Shaping a minibinder against a SWIM zinc finger protein

The surface we want to cover belongs to a SWIM zinc finger family protein from Bacillaceae. Part of it is a set of strands, where hydrophobic side chains lie among histidines and aspartates. Beside them runs a cysteine-bearing loop with exposed backbone, and beyond that sit positively charged residues on helices.

Here is the target: MRDFSELMIEMEIHVNETIMKRGLTYYRENRIMDADIFPTHVHGIVNGKGDDYDTIVYLDQFENSICTCPFNGYCKHIAALVFYVQDHNEFMVEETNSFPAEIRGFSKDDLVQMIQTLGERNSFIRQAVLDYIRKEKP

And here is the starting design, a helical minibinder of 69 residues: QLSAAEQRRAKIQVRFVEEEKKALQEFFRRHGLEGAAVSDDDDAEKKFPPEYKELKREFREAFDASLRQ

A model of the two together, with the target as the first chain:
Amino acid sequence: MRDFSELMIEMEIHVNETIMKRGLTYYRENRIMDADIFPTHVHGIVNGKGDDYDTIVYLDQFENSICTCPFNGYCKHIAALVFYVQDHNEFMVEETNSFPAEIRGFSKDDLVQMIQTLGERNSFIRQAVLDYIRKEKP
Amino acid sequence: QLSAAEQRRAKIQVRFVEEEKKALQEFFRRHGLEGAAVSDDDDAEKKFPPEYKELKREFREAFDASLRQ
């Protein structure tokens, strides 16, 4: 389960206090009509008084969060969605790609052997690994 | 777990939301409505020209169409 305390801090930095209070009210009024919590962001539909708005909160890059409402800035819809994420983090959608998690279950020595075996079998894999090493290693 | 279709949908959703926001900002600039965008006002859009609703509808339709792929 992910800890969202850093997200809350970022919101408090970027969102005006008055707007943040309006966002809390919106959340408590159940105006988050639908929300999907992904590893990198949350996409929510927030019910406004005049329209419904698409709102995206970026969990690790809050400053890039956006809403399709007319307000140019960090609106109450963004704040409402942050409050929603804080209370509903158990519904985070997991990615179908289990590759990162599965490879973490192996020791370093096993992973080295795996890369060597795959590289022996496939020159594209071998070259891709070499390119990565030469590009990313200082 | 997130299926391949759900991952594609999520990426499309983000792209369309970002594009819609950019289009709204450009729309406000062209129509001299940037002043209305400084207040967090739920009723502000009721005062916008009819082209505003057409823009919003076009993005919704384009998004829905891309999901049917």

Every structure and every effect on binding described here comes from computation, and none has been measured at the bench. In each trial, a script makes one or more mutations in the best design so far, which we call the template.

Trial 1 puts glutamine in place of Val38, in the binder's second helix, and valine in place of Ala44, in its third. The pair is predicted to strengthen binding. Position 38 only grazes the target's Phe71 either way, with glutamine also brushing Asn72. Ala44 has no lasting contact, whereas valine rests against the target's Pro70. That added hydrophobic contact is a plausible source of the gain, though neither mutation is tested alone. Both enter the template.

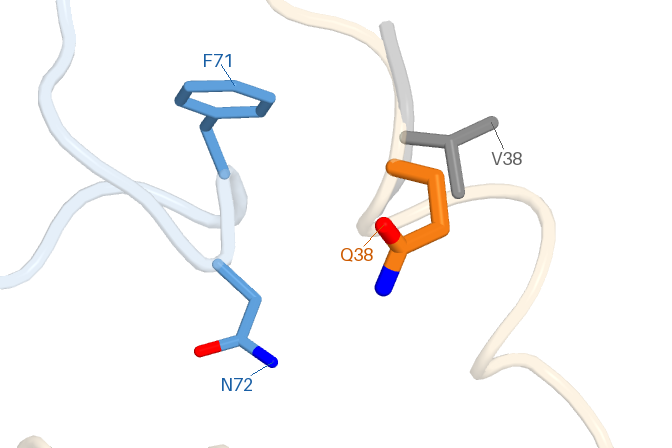
Glutamine in place of Val38 beside the target's Phe71 and Asn72, with the old side chain gray, the new one orange and target residues blue. Dashes in these pictures mark polar contacts in a single prediction; the description keeps to bonds found in a majority of the models.

Trial 2 has glutamate in place of Asp40, in a binder loop, and isoleucine in place of Lys56, in the fourth helix. This is predicted to weaken binding greatly. In the template, Asp40 forms salt bridges with the target's Arg22 and Lys76 while nestling against Ile19, Phe71 and Cys75. Lys56 hydrogen-bonds to the target backbone at Thr68. The variant has no reliable bound structure. Perhaps the longer acid fits badly, or the lost hydrogen bond matters, but we cannot separate the two.

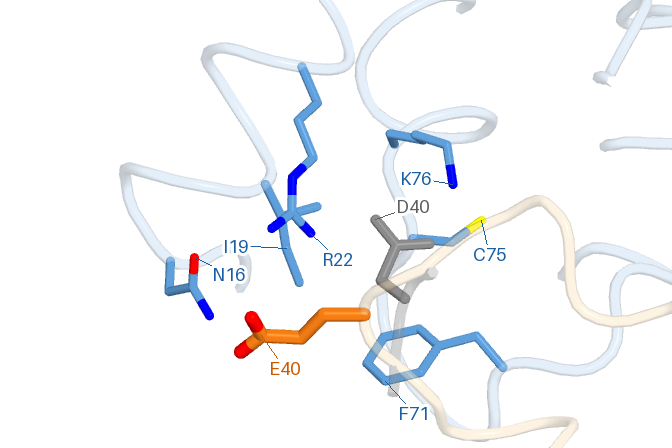
Glutamate in place of Asp40, laid onto the template's pose, near the target's Ile19, Arg22, Phe71 and Lys76.

In trial 3, leucine in place of Glu18, in the first helix, is predicted to leave binding about the same. Glutamate hydrogen-bonds to the target's Tyr58 and lies against Ile66, while leucine only skims Ile66. Other contacts adjust, so the hydrogen bond seems either dispensable or easily compensated. The template keeps glutamate.

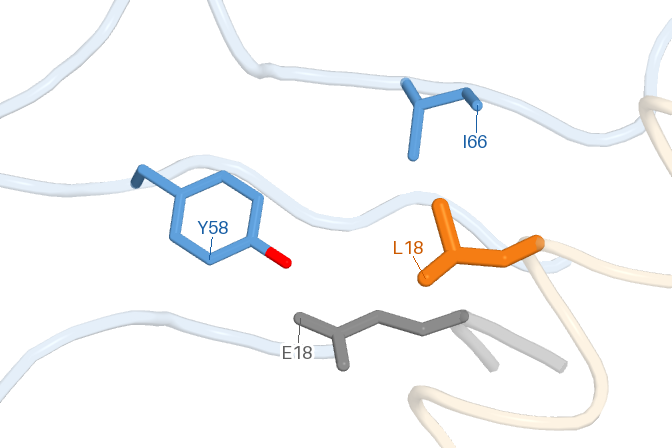
Leucine in place of Glu18, with the target's Tyr58 and Ile66.

Trial 4 combines arginine in place of Gln25, in the first helix, with tyrosine in place of Phe48, in a loop. Together they are predicted to weaken binding. Arginine retains the hydrogen bond to the target's Asn72, and tyrosine sits on the target's Pro70 as phenylalanine does. The contacts do not explain the loss, and neither mutation is kept.

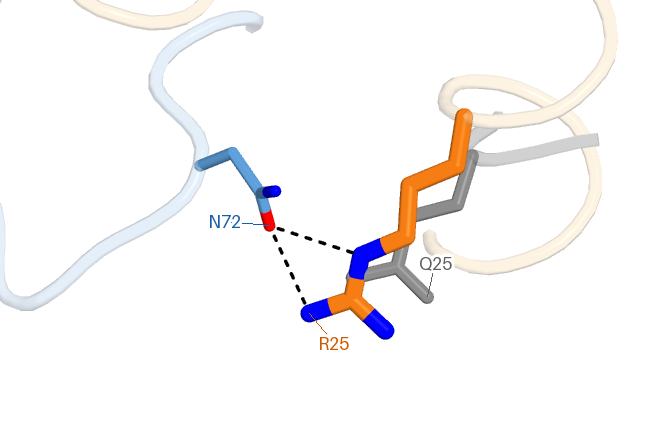
Arginine in place of Gln25, next to the target's Asn72.

Trial 5, glutamate in place of Tyr52 in the fourth helix, is predicted to weaken binding sharply. The tyrosine only brushes the target's Tyr53 and Pro70, and glutamate makes no lasting contact. Yet the binder shifts, and its Glu45 and Lys56 lose their hydrogen bonds to the target's Tyr53 and Thr68, respectively. The aromatic ring may brace these neighbours in a way that a small, charged side chain cannot. Tyrosine stays.

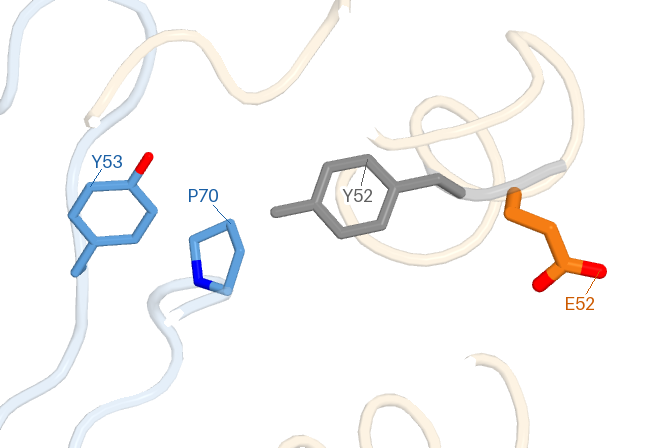
Glutamate in place of Tyr52, with the target's Tyr53 and Pro70.

Trial 6 brings glycine in place of Lys47, in the third helix, and lysine in place of Phe63, in the fourth. The combination is predicted to strengthen binding. Neither original residue engages the target steadily, nor does the glycine, but Lys63 forms a salt bridge with the target's Asp54. Meanwhile, the binder's Arg9 and Gln13 pick up the target's Asp36, and the binder's Glu18 loses its contacts. Better pairing with the acidic strands is a reasonable explanation, although glycine may contribute too. We carry both mutations forward.

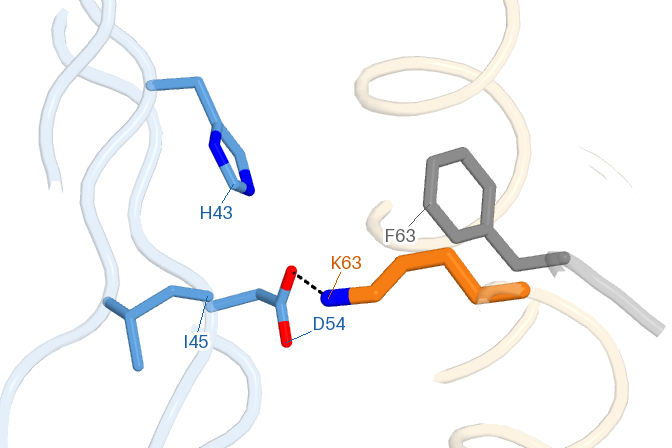
Lysine in place of Phe63, with the target's His43, Ile45 and Asp54.

In trial 7, alanine in place of Glu6, early in the first helix, is predicted to strengthen binding. Both side chains lie at the fringe of the target's Phe38 and Val93. The one new contact is distant, between the binder's Glu45 and the target's Tyr53, so the contacts offer little explanation. Removing a charge beside hydrophobic residues might help, as might alanine's preference for helices. Alanine joins the template.

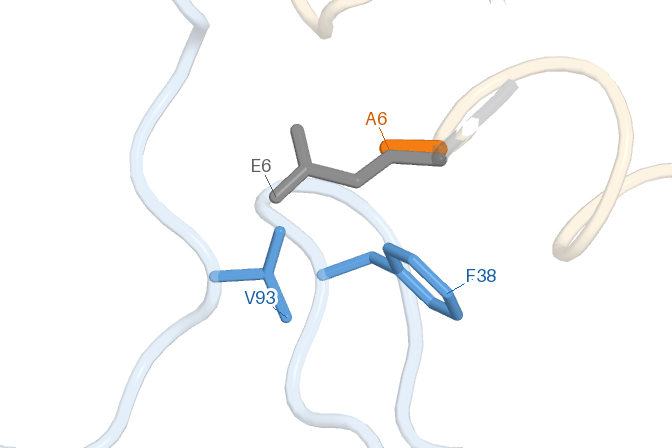
Alanine in place of Glu6, near the target's Phe38 and Val93.

Trial 8 tries valine in place of Phe28, in the first helix, and aspartate in place of Glu45, in the third. Predicted binding is essentially unchanged. Valine gives up phenylalanine's contact with the target's Pro70. Aspartate still touches that proline and hydrogen-bonds to the target's Tyr53, though it no longer packs against it. A new salt bridge from the binder's Arg60 to the target's Asp54 may offset the losses. The template stands.

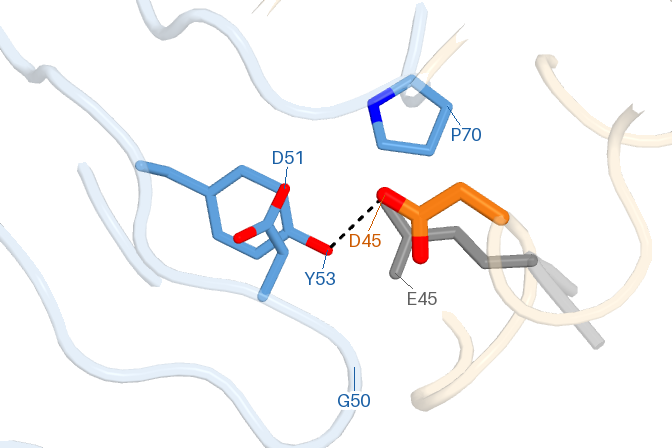
Aspartate in place of Glu45, among the target's Gly50, Asp51, Tyr53 and Pro70.

Trial 9 places isoleucine in place of Val17, midway along the first helix, and this is predicted to weaken binding. Valine fits among the target's Asp54, Ile56, Ile66 and Thr68, while isoleucine trades Thr68 for His43. The binder's Leu2 and Arg9 also lose contacts. It looks as though one extra carbon in a snug site is enough to nudge the helix. We retain valine.

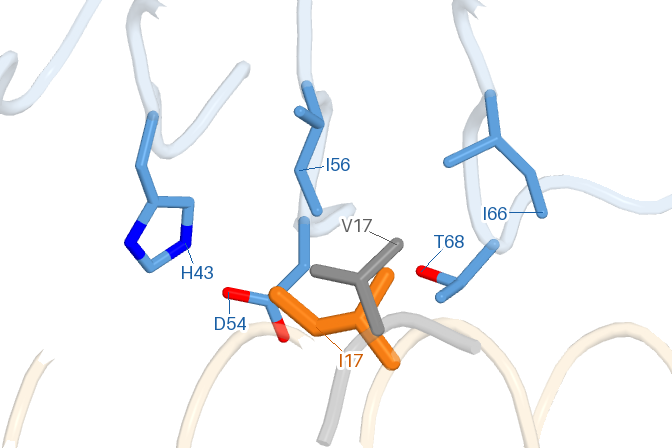
Isoleucine in place of Val17, with the target's His43, Asp54, Ile56, Ile66 and Thr68.

In trial 10, serine in place of Glu20 and arginine in place of Lys21, both in the first helix, are predicted to weaken binding. Serine removes a negative charge near the target's Asp54, but loses most of the contact with Thr68. Arginine preserves lysine's hydrogen bonds to the target backbone at Cys67, Cys69 and Phe71, without its packing against Ile66 and Cys67. Poorer fit may outweigh any relief of repulsion, though either mutation could be responsible. Both are set aside.

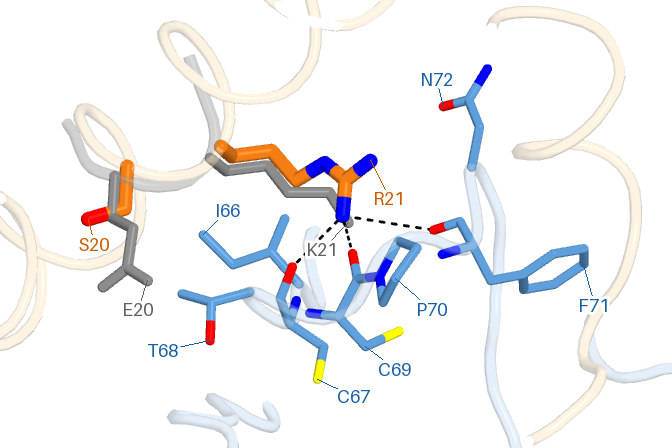
Serine in place of Glu20 and arginine in place of Lys21, along the target loop from Ile66 to Asn72.

Trial 11 pairs valine in place of Asp40 with alanine in place of Glu45, and is predicted to weaken binding severely. No dependable complex emerges, so we can only reason from the template. Valine cannot form aspartate's salt bridges to the target's Arg22 and Lys76, and alanine cannot supply glutamate's hydrogen bond to the target's Tyr53. Both trials that alter Asp40 fare badly, which suggests it matters, but each includes a second mutation. The template keeps both acids.

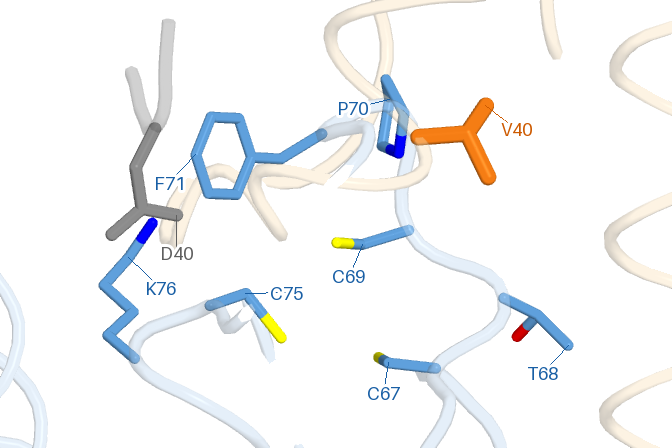
Valine in place of Asp40, laid onto the template's pose, with the target's Cys67 to Phe71, Cys75 and Lys76.

Trial 12 returns to the first helix, with valine in place of Ala10 and phenylalanine in place of Lys21. These are predicted to weaken binding by a wide margin, and the binder cannot be placed with confidence. In the template, Ala10 lies against the target's Phe38, where valine may be too bulky. Phenylalanine, for its part, has no side-chain donor to replace lysine's hydrogen bonds to the target loop. Either could explain the result, and neither is adopted.

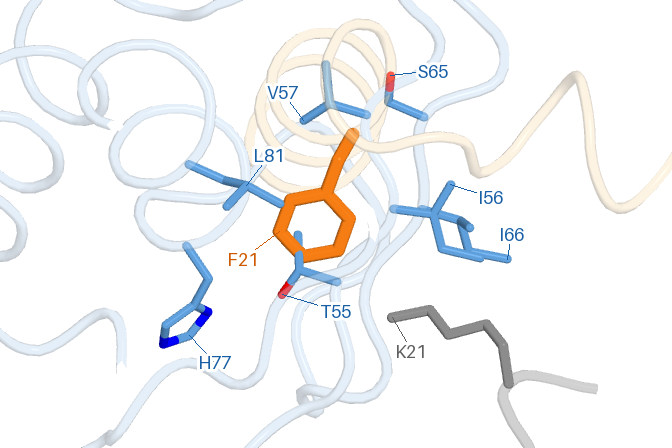
Phenylalanine in place of Lys21, laid onto the template's pose, with target residues including Ile56, Ile66 and His77.

In trial 13, lysine in place of Arg60, in the fourth helix, is predicted to make little difference to binding. Arginine's salt bridge to the target's Asp51 disappears, and lysine finds no regular partner. The binder's Lys53, however, gains a hydrogen bond to the target backbone at Gly50. The bridge may be worth little, or the new bond may compensate. Arginine remains.

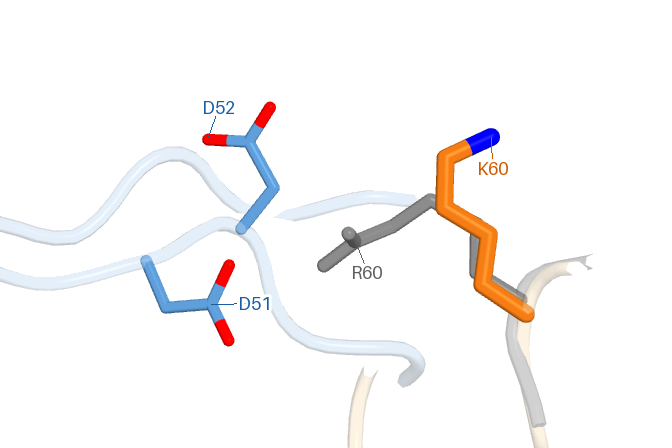
Lysine in place of Arg60, near the target's Asp51 and Asp52.

Trial 14, arginine in place of Gln13 in the first helix, is predicted to weaken binding. Glutamine hydrogen-bonds to the target's Asp36 and His43. Arginine holds on to His43 and forms salt bridges with the target's Asp34 and Asp36. But the binder's Arg9 loses its own bridge to Asp36, and its Leu2 leaves the target's Pro39. The two arginines may be competing for one acidic patch, so the new bridges come at a price. We stay with glutamine.

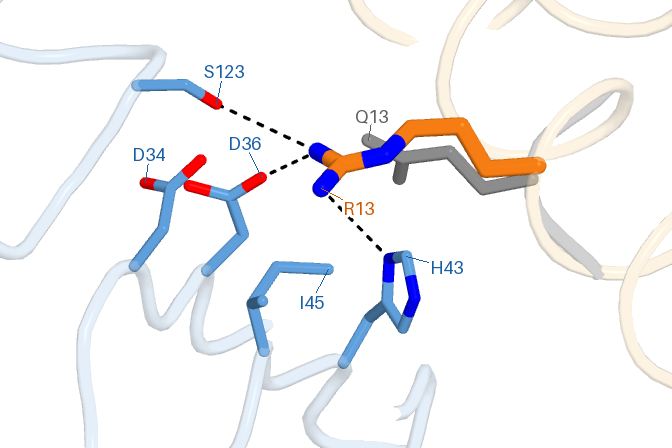
Arginine in place of Gln13, with the old binder laid onto the new pose, near the target's Asp34, Asp36 and His43.

With trial 15, isoleucine in place of Val14 in the first helix, predicted binding holds roughly level. Both side chains rest against the target's His41 and Ile56. This is the same chemical change we saw at binder position 17, but here there appears to be room for it. The template is unchanged.

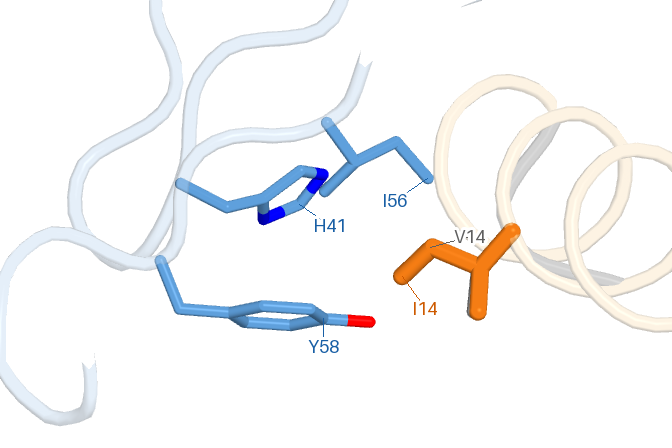
Isoleucine in place of Val14, with the target's His41, Ile56 and Tyr58.

Trial 16 uses arginine in place of Leu24, in the first helix, and aspartate in place of Glu45. The pair is predicted to weaken binding. Arginine keeps leucine's contact with the target's Thr68, bonds to its backbone and bridges to Asp51. However, the binder's Lys56 loses its own bond to that backbone, and Asp45 lets go of the target's Tyr53 and Pro70. Since aspartate holds both partners in trial 8, its effect seems to depend on its neighbours. Neither mutation goes forward.

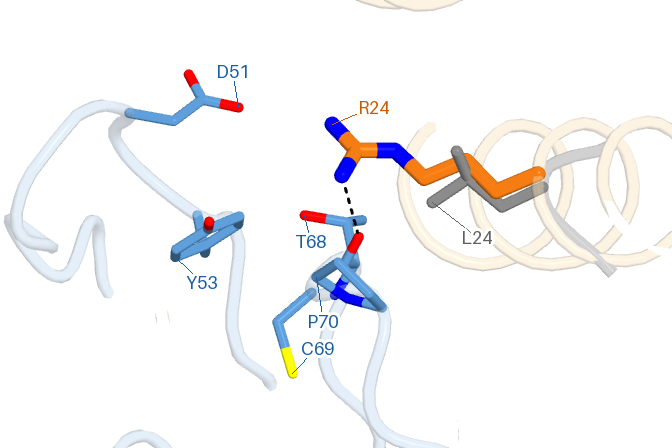
Arginine in place of Leu24, with the target's Asp51, Tyr53, Thr68 and Pro70.

In trial 17, valine in place of Leu24 and histidine in place of Lys56 are predicted to leave binding much as it is. Valine only just reaches the target's Thr68 and Cys69. Histidine lacks lysine's hydrogen bond to the target backbone, but lies against Asp51, Tyr53 and Thr68, and this packing may make up the difference. The template stays as it is.

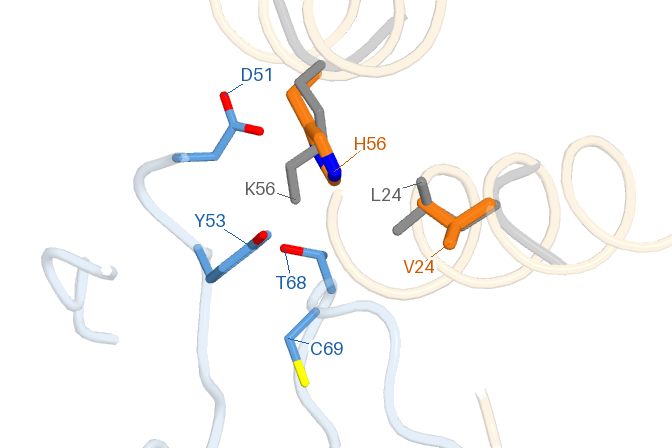
Valine in place of Leu24 and histidine in place of Lys56, with the old binder laid onto the new pose, beside the target's Asp51, Tyr53, Thr68 and Cys69.

The best design overall is therefore the template from trial 7: QLSAAAQRRAKIQVRFVEEEKKALQEFFRRHGLEGAAQSDDDDVEKGFPPEYKELKREFREAKDASLRQ

It carries alanine in place of Glu6, glutamine in place of Val38, valine in place of Ala44, glycine in place of Lys47 and lysine in place of Phe63. Together these are predicted to strengthen binding greatly over the start, and the interface is modelled with confidence.

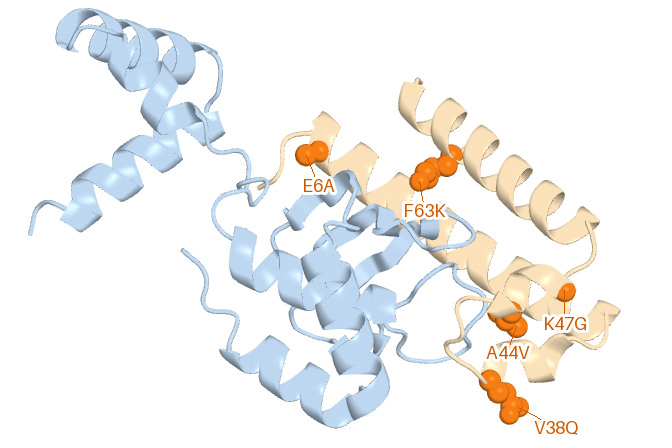
The whole final complex, with the target pale blue, the binder pale orange and the side chains that differ from the start as orange spheres.

So what does this target want? Against its strands, the predictions favor a closely fitted first helix, with alanine at binder position 6, glutamine at 13, valine or isoleucine at 14, and valine at 17. Along the target's cysteine-bearing loop, they favor a binder with Lys21 donating hydrogen bonds to the backbone, hydrophobic side chains such as Val44 and Phe48 around the proline, and an aromatic Tyr52 close by.

The favored designs also match charges, with the binder's Asp40 facing the target's Arg22 and Lys76, and the binder's Arg9 and Lys63 facing the target's Asp36 and Asp54. Remember that the evidence for binder positions 21, 40, 44, 48 and 63 comes from paired mutations, and that for position 9 from contacts alone.

The predictions argue against extra bulk at binder position 17, an acid at 52 and, less certainly, any replacement of Lys21 or Asp40. They also caution against adding a salt bridge that displaces a neighbour's contacts.